# Single mutations in a nanobody against an Eggerthellaceae helix-two turn-helix protein

A phenylalanine on one helix of the target is the most distinctive residue of this site, a large nonpolar ring set among polar and charged neighbours. The target is an integration host factor-like helix-two turn-helix domain-containing protein from Eggerthellaceae, possibly a single domain of it, and the binder is a 123-residue nanobody. All structures and binding outcomes described here are computed, and none has been measured.

Target sequence: MIPTLTTEQRRENLEKAKAARQRRAAILKGVADGSYTVPDVLNMAFTDDAVSRMKVFTLIKAAPGYGFARTQQTMRKLHISESRRLRGLGANQRAALVELFGGAR

Starting nanobody: QVQLVESGGGLAKPGGSLRLSCVATGTTIRYAGLGWYRQAPGKDRELVAEIFSERVIRYADSVKGRFTISRDDAKNAVYLQMSDLKSEDTAVYYCNIAGLLRTPGGWEAGPYWGQGTRVTVSS

In silico complex, binder last:
């Protein structure tokens, strides 16, 4: 069963969750304005827990030129479920995303 | 297969400088994120610096303004220029490759770690 949490522990968990959401939002803003590439974010996910929990769908949709429909189509083409988080991507799926988004390297 | 070899550690006086190098073999670092971590005796390993591109670099607060990370993809190397060294910088420094790696056997994902290079800062 889930261990009993004190009021202070519950507050700390909420603050951690808020910080993680703020971190992810800042990264996505950077993707939208071109400060980060999708491959940059995929690599950040190996060392940043908040980023690792981001949904792949959310990341791709933030990229310039990607709306809901194009993102959905891309996910289907790459055989990545819409619930998949960055930490759950296999190496070949990551490579496919790098090739798709990182062509100007 | 994939190996990381750090070098450049040693003894330094407070205020001094050292340049750490890390060379990767068995892979290309072109597609990966790169970083330096350190572990002082009796402490947990902590991030010092990481670099994904010229625009995406992160430093620990304790080293900002004093350390500079850089990469040379042609030489398959990552560097840490350490300036204004302090006794609290004493640690074993580890090179890290995170992210996507291309090897002769195909695509792999990190992290991979080196064996470490010791930095001692003392008067």
């Amino acid at each position: 069963m889930i261990p009993t949490l004190t009021t202070e522990q519950r507050r700390e968990n909420l603050e951690k969750a808020k910080a993680a959401r703020q971190r992810r939002a800042a990264i996505l803003k950077g993707v939208a304005d071109g400060s980060y590439t999708v491959p940059d974010v995929l690599n950040m996910a190996f060392t940043d827990d908040a980023v690792s929990r981001m949904k792949v769908f959310t990341l791709i949709k933030a990229a310039p030129g990607y709306g809901f429909a194009r993102t959905q189509q891309t996910m289907r083409k790459l055989h990545i479920s819409e619930s998949r988080r960055l930490r759950g991507l296999g190496a070949n799926q990551r490579a496919a995303l790098v090739e798709l988004f990182g062509g100007a390297r | 297969q994939v190996q990381l070899v750090e070098s450049g550690g040693g003894l330094a006086k407070p205020g001094g400088s050292l340049r750490l190098s890390c060379v990767a073999t068995g892979t290309t670092i072109r597609y990966a994120g790169l970083g330096w971590y350190r572990q002082a005796p009796g402490k947990d390993r902590e991030l010092v610096a990481e670099i994904f591109s010229e625009r995406v670099i992160r430093y620990a607060d304790s080293v900002k303004g004093r350390f500079t990370i850089s990469r040379d993809d042609a030489k398959n190397a990552v560097y840490l220029q350490m300036s204004d060294l302090k006794s609290e910088d004493t640690a074993v420094y580890y090179c890290n490759i995170a992210g996507l790696l291309r090897t002769p056997g195909g695509w792999e994902a990190g992290p991979y770690w080196g064996q470490g290079t010791r930095v001692t800062v003392s008067s």

Residues are numbered sequentially along each chain, without an antibody numbering scheme. The phenylalanine is Phe46, and it shares a helical stretch with the target's Asp40, Asn43, Met44 and Thr47. A loop supplies Gly34 to Tyr36, and another helix contributes Ala91, Arg94, Ala95 and Val98. Each variant carries one nanobody mutation and is ranked by predicted binding against the template, the best design up to that point.

## 1. R55Q

Arg55 in CDR2 hydrogen-bonds to the backbone of the target's Gly34. With glutamine there, the variant ranks lower than the template. It has no reliable pose, so its contacts are unknown. Glutamine is shorter and uncharged, and may be less able to reach and hold that backbone.

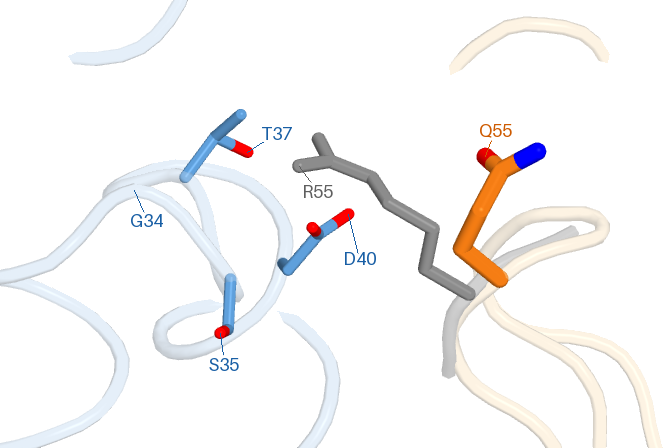
R55Q overlaid on the template's pose, with the old side chain gray, the new one orange, and target residues Gly34, Ser35, Thr37 and Asp40 blue. Each close-up shows one of several predicted models, with close polar atoms joined by dashes; the discussion ignores those that don't recur across predictions.

## 2. R30Y

Tyrosine replaces Arg30, a CDR1 residue that only grazes the target's C-terminal Arg105. The result ranks lower, and the model cannot place it with confidence. So faint an original contact does not explain the drop.

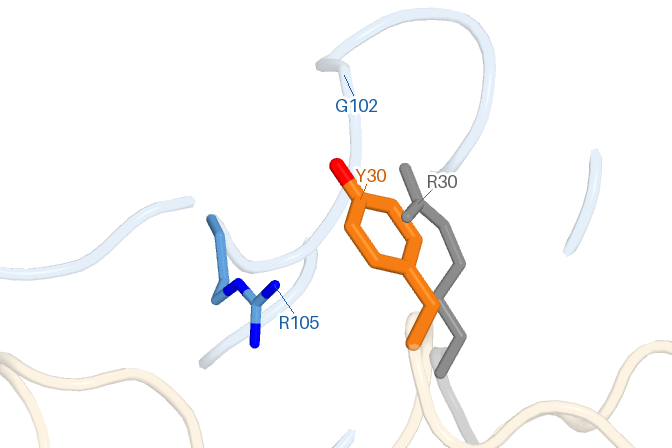
R30Y beside the target's Gly102 and Arg105.

## 3. V56P

Val56 in CDR2 rests against the target's Tyr36 and Met44. The proline variant ranks lower and finds no convincing binding position. Proline removes a backbone NH and restricts backbone angles, which may distort this part of the loop.

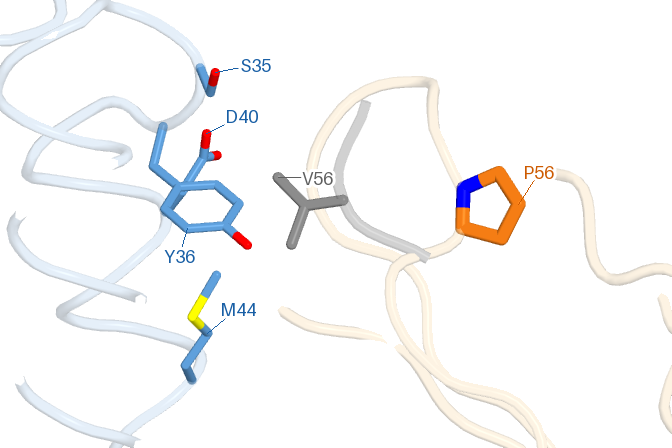
V56P superimposed on the template's pose, near the target's Tyr36, Asp40 and Met44.

## 4. G33L

This mutation puts leucine at Gly33, where CDR1 brushes the target's Asn43. It ranks below the template, with an uncertain pose. A branched side chain may find no room where there was previously only a hydrogen.

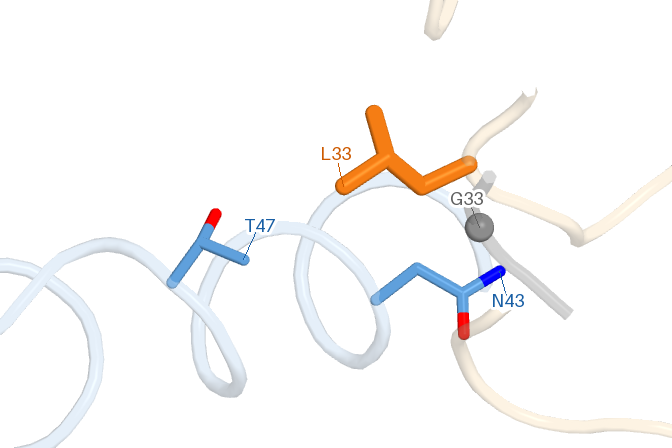
G33L with the target's Asn43 and Thr47.

## 5. R58Y

Arg58 in CDR2 forms a salt bridge with the target's Asp48 but also lies near the like-charged Arg23. Tyrosine at this position ranks lower, and no dependable complex emerges. A neutral ring removes both the attraction and the repulsion, and the attraction may have mattered more.

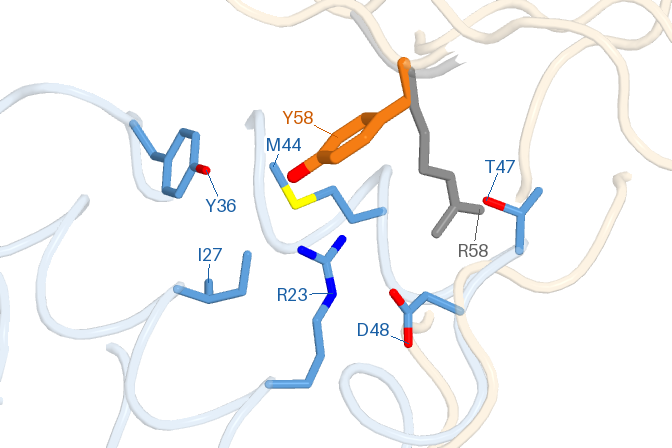
R58Y laid over the template's pose, with target residues including Arg23, Tyr36 and Asp48.

## 6. E50S

Glu50 in CDR2, which hydrogen-bonds to the target's Thr47, is shortened to serine. The variant ranks lower, and its placement is unresolved. Serine can form hydrogen bonds but probably cannot span the same distance, and the loss of charge may also contribute.

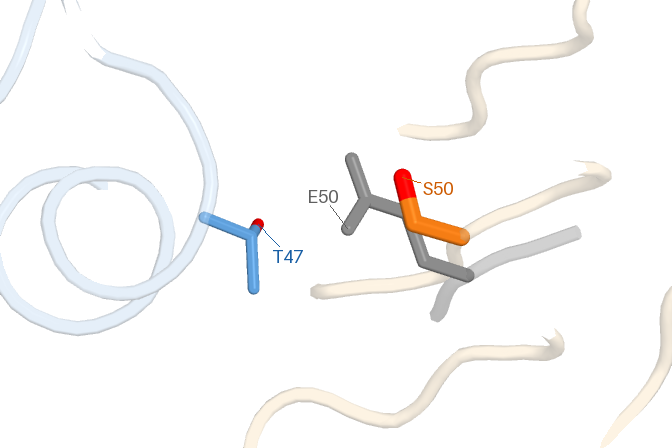
E50S next to the target's Thr47.

## 7. N96D

Asn96, at the base of CDR3, makes marginal contact with the target's Thr47. Exchanging it for aspartate gives a lower rank and no trustworthy pose. The two residues are nearly the same shape, so the added charge or the lost hydrogen-bond donor is the likelier cause.

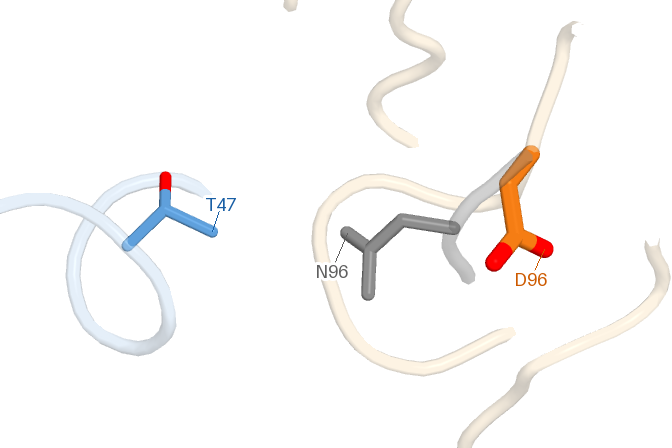
N96D and the target's Thr47.

## 8. A109P

Ala109 in CDR3 lies against the ring of the target's Phe46. A proline here ranks lower, with the binding geometry left in doubt. Although proline is also nonpolar, its constrained backbone may keep the loop from settling on the ring.

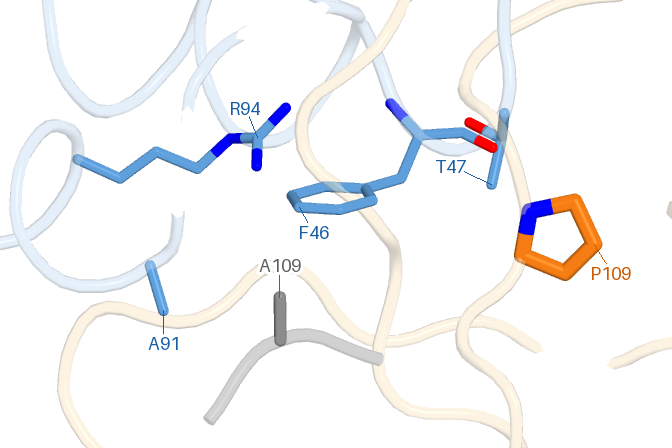
A109P overlaid on the template's pose, near the target's Phe46, Thr47, Ala91 and Arg94.

## 9. Y31L

Tyr31 in CDR1 contacts the target's Val98 and makes a backbone hydrogen bond with Asn43. The leucine variant ranks lower and cannot be docked reliably. A backbone bond need not depend on the side chain, but the aromatic ring may help to position the loop that makes it.

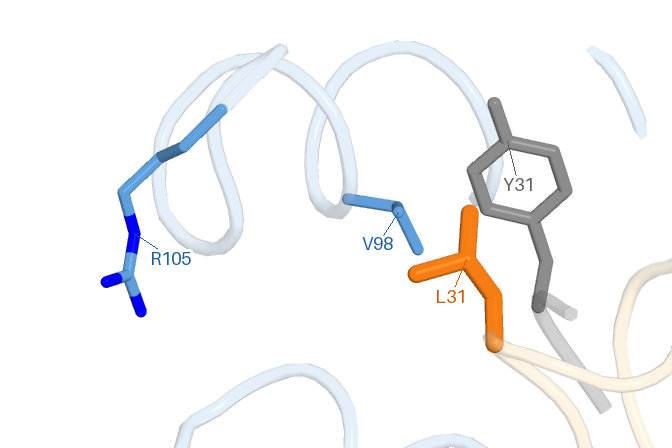
Y31L with the target's Val98 and Arg105.

## 10. L100D

Aspartate takes the place of Leu100 in CDR3, which nestles among the target's Ala91, Arg94, Ala95 and Val98. This design ranks lower, and no clear pose is obtained. Despite the charge on Arg94, the patch is mostly nonpolar, and a short carboxylate would probably fill it poorly while being costly to bury.

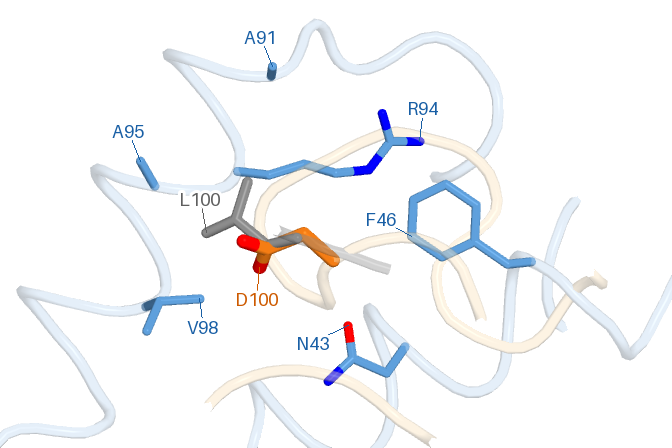
L100D superimposed on the template's pose, with target residues including Ala91, Arg94, Ala95 and Val98.

## 11. G99D

Gly99 in CDR3 lightly touches the target's Asn43 and Phe46. Substituting aspartate puts the variant lower in the ranking, without a credible pose. The loop passes close to the helix here, so a charged side chain may crowd it or disfavor a backbone shape that glycine allows.

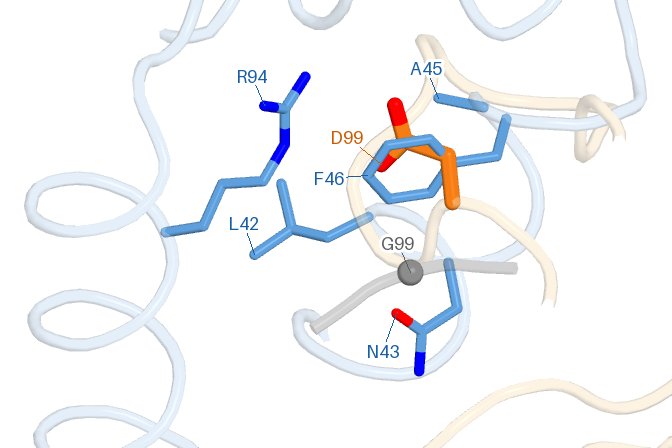
G99D laid over the template's pose, near the target's Asn43, Phe46 and Arg94.

## 12. V56A

Val56, the CDR2 residue against the target's Tyr36 and Met44, is trimmed to alanine. The variant ranks higher and becomes the template.

Ala56 keeps the contact with Tyr36 and gives up Met44. Elsewhere, the nanobody's Phe52 now packs on the target's Asp40 and its Ser53 hydrogen-bonds to the same residue, while the bond from Glu50 to Thr47 is lost. A smaller side chain may let CDR2 sit closer to Asp40, without the backbone restriction that proline imposed.

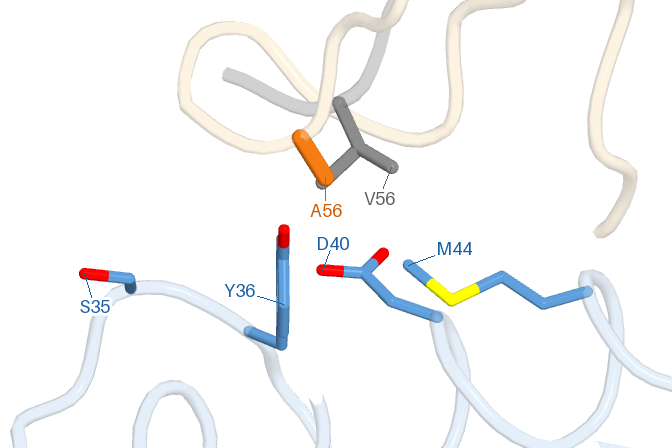
V56A with the target's Ser35, Tyr36, Asp40 and Met44.

## 13. L100V

In the new template, Leu100 still covers the target's Ala91, Arg94, Ala95 and Val98, and it also makes a backbone hydrogen bond with Asn43. Valine in its place ranks far lower and yields no reliable complex. Taken with the aspartate result, this suggests that nonpolar character alone is not enough and that the patch needs leucine's reach and shape.

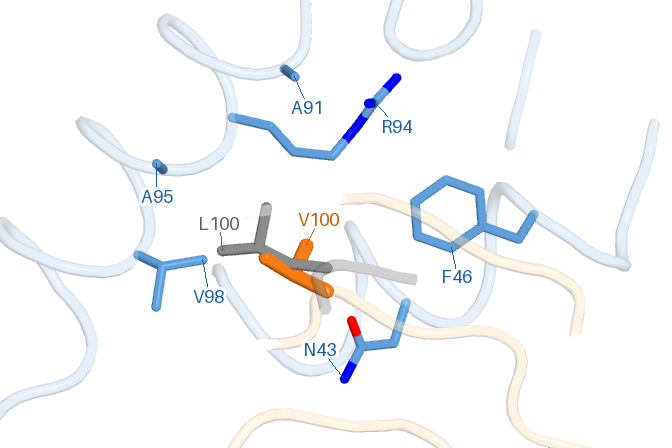
L100V among the target's Asn43, Phe46, Ala91, Arg94, Ala95 and Val98.

## 14. S53H

Ser53 in CDR2, hydrogen-bonded to the target's Asp40, becomes histidine. The variant ranks lower.

His53 retains a bond to Asp40, adds one to the backbone of Ser35 and leans on Arg105, and the nanobody's Tyr37 gains a bond to the target's Thr47. However, Leu100 loses its backbone bond with Asn43 and its contact with Ala91, and the nanobody's Trp107 leaves Ala95. The larger residue appears to shift the binder, buying local contacts at the expense of CDR3.

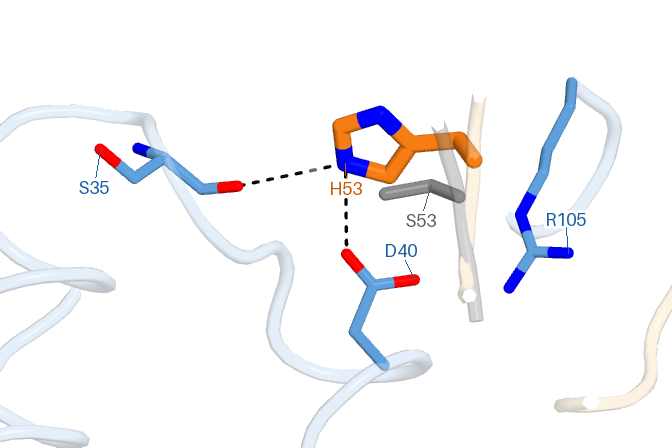
S53H with the target's Ser35, Asp40 and Arg105.

## 15. F52W

Phe52 in CDR2 sits on the target's Asp40, Asn43 and Met44 and makes a backbone hydrogen bond with Arg105. Enlarging it to tryptophan drops the variant far lower, and the model finds no convincing pose. The fused double ring is probably too wide for this spot on the helix.

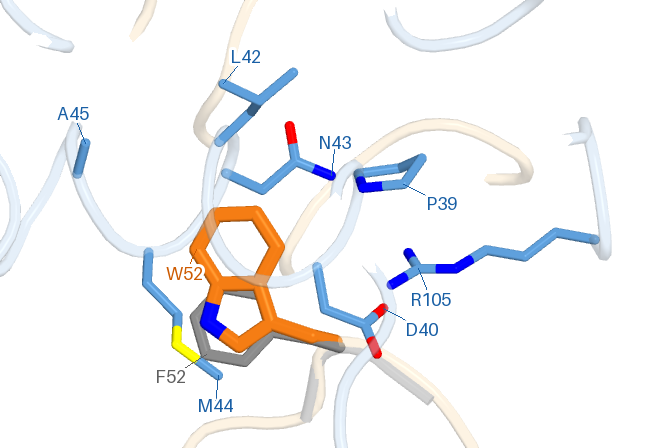
F52W overlaid on the template's pose, with target residues including Asp40, Asn43, Met44 and Arg105.

## 16. G105D

Aspartate replaces the nanobody's Gly105, a CDR3 residue with no persistent target contact. This variant ranks higher and is carried forward with V56A.

Asp105 makes no lasting contact either, although the hydrogen bond from Glu50 to the target's Thr47 returns. The contacts offer no direct explanation, and the effect may come through loop conformation or overall charge.

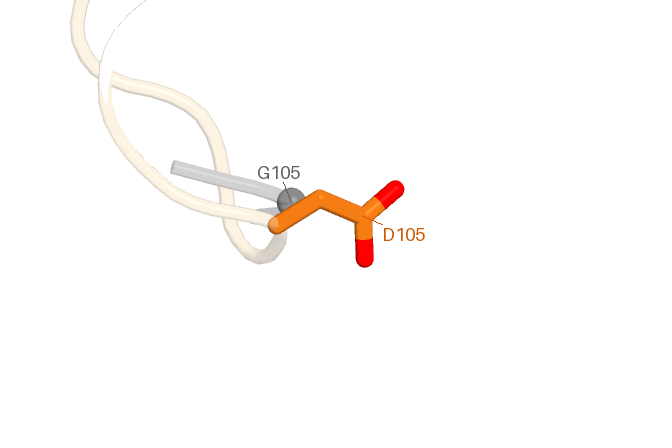
G105D, with no target residue near enough to be drawn.

## 17. P111M

Pro111 in CDR3, which just reaches the target's Phe46, is changed to methionine. The design ranks far higher and becomes the template, now V56A/G105D/P111M.

Met111 itself only skims Phe46 and Thr47. The nanobody's Ala109 gains a contact with the target's Ala91, and the Glu50 bond to Thr47 disappears again. These changes are small for so large a gain. One possibility is that removing proline frees CDR3 to fit better around Phe46.

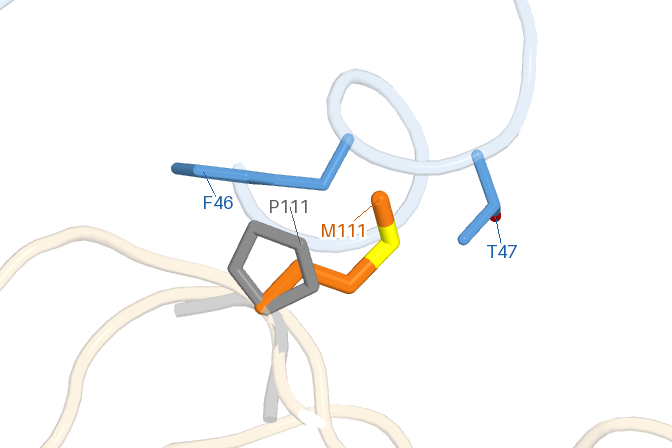
P111M beside the target's Phe46 and Thr47.

## 18. F52Y

Tyrosine adds a hydroxyl to Phe52, the CDR2 ring lying on the target's Asp40, Asn43 and Met44. The variant ranks about level with the template, which is retained. Tyr52 touches the same residues and gains no hydrogen bond. The site seems to accept a six-membered ring with or without the hydroxyl, in contrast to the broader tryptophan.

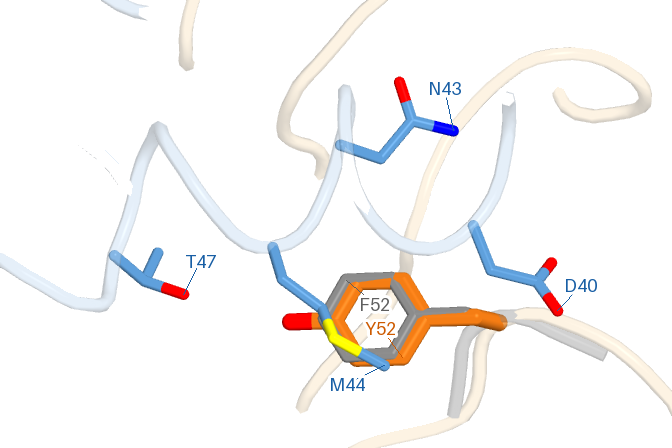
F52Y with the target's Asp40, Asn43, Met44 and Thr47.

## 19. S53R

Ser53, still hydrogen-bonded to the target's Asp40, is replaced by arginine. This variant ranks lower than the template.

Arg53 forms a salt bridge with Asp40, packs against it and Thr37, and bonds to the backbone of Ser35. Meanwhile the nanobody's Ala56 loses a contact it makes with Asp40 in the template. As with histidine, a larger residue adds contacts of its own but seems to disturb the fit elsewhere.

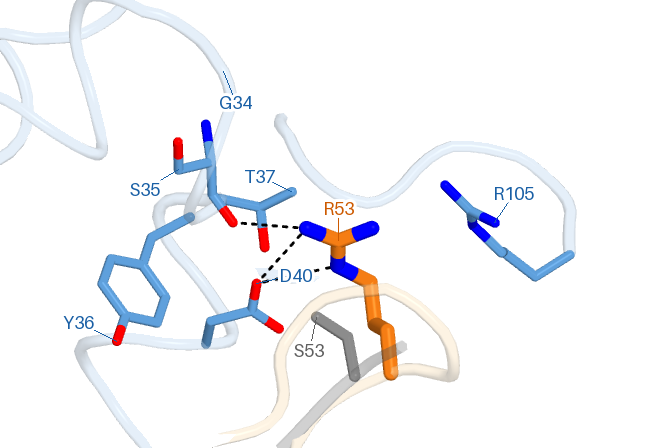
S53R with target residues including Ser35, Thr37 and Asp40.

## The final design and what the target favors

The best design overall is V56A/G105D/P111M. It ranks far higher than the starting nanobody in predicted binding, and its interface is modelled with confidence.

Final nanobody: QVQLVESGGGLAKPGGSLRLSCVATGTTIRYAGLGWYRQAPGKDRELVAEIFSERAIRYADSVKGRFTISRDDAKNAVYLQMSDLKSEDTAVYYCNIAGLLRTPDGWEAGMYWGQGTRVTVSS

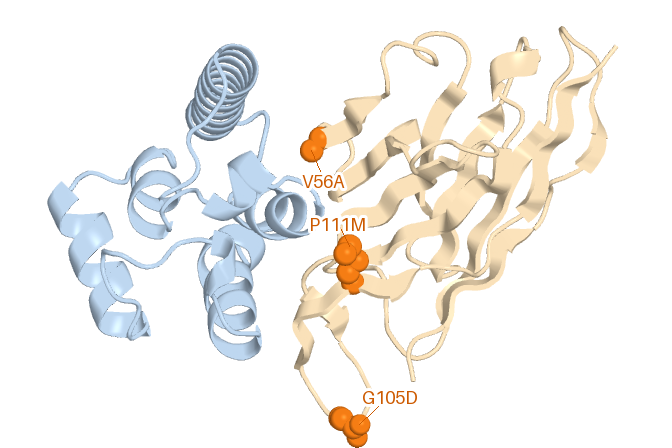
The final complex, with the target pale blue, the nanobody pale orange and the side chains that differ from the start as orange spheres.

The predictions favor a binder that holds the helical stretch around the target's Asn43 with all three loops. In CDR2, position 52 suits phenylalanine or tyrosine, lying across the target's Asp40, Asn43 and Met44. Small side chains do best beside it, with Ser53 bonding to Asp40 and Ala56 resting on Tyr36 and Asp40. In CDR1, Tyr31 makes a backbone bond with Asn43 and is preferred to leucine.

In CDR3, Leu100 also makes a backbone bond with Asn43 and covers the target's Arg94, Ala95 and Val98, while Trp107 lies on Ala91 and Ala95. The nanobody's Ala98 and Ala109 present small nonpolar surfaces to Phe46, although Ala98 and Trp107 were never varied. Aspartate at 105 and methionine at 111 are favored despite little direct contact, probably for indirect reasons.

The predictions disfavor tryptophan at binder position 52, histidine or arginine at 53, shorter side chains at 100, and proline at 56, 109 or 111. They also count against leucine at Gly33 and aspartate at Asn96 or Gly99. Arg30, Glu50, Arg55 and Arg58 are preferred to the single replacement tried for each, though their starting hydrogen bonds and salt bridge do not appear in the final interface. On this target, an added hydrogen bond or salt bridge is not expected to help if it unsettles the surrounding packing.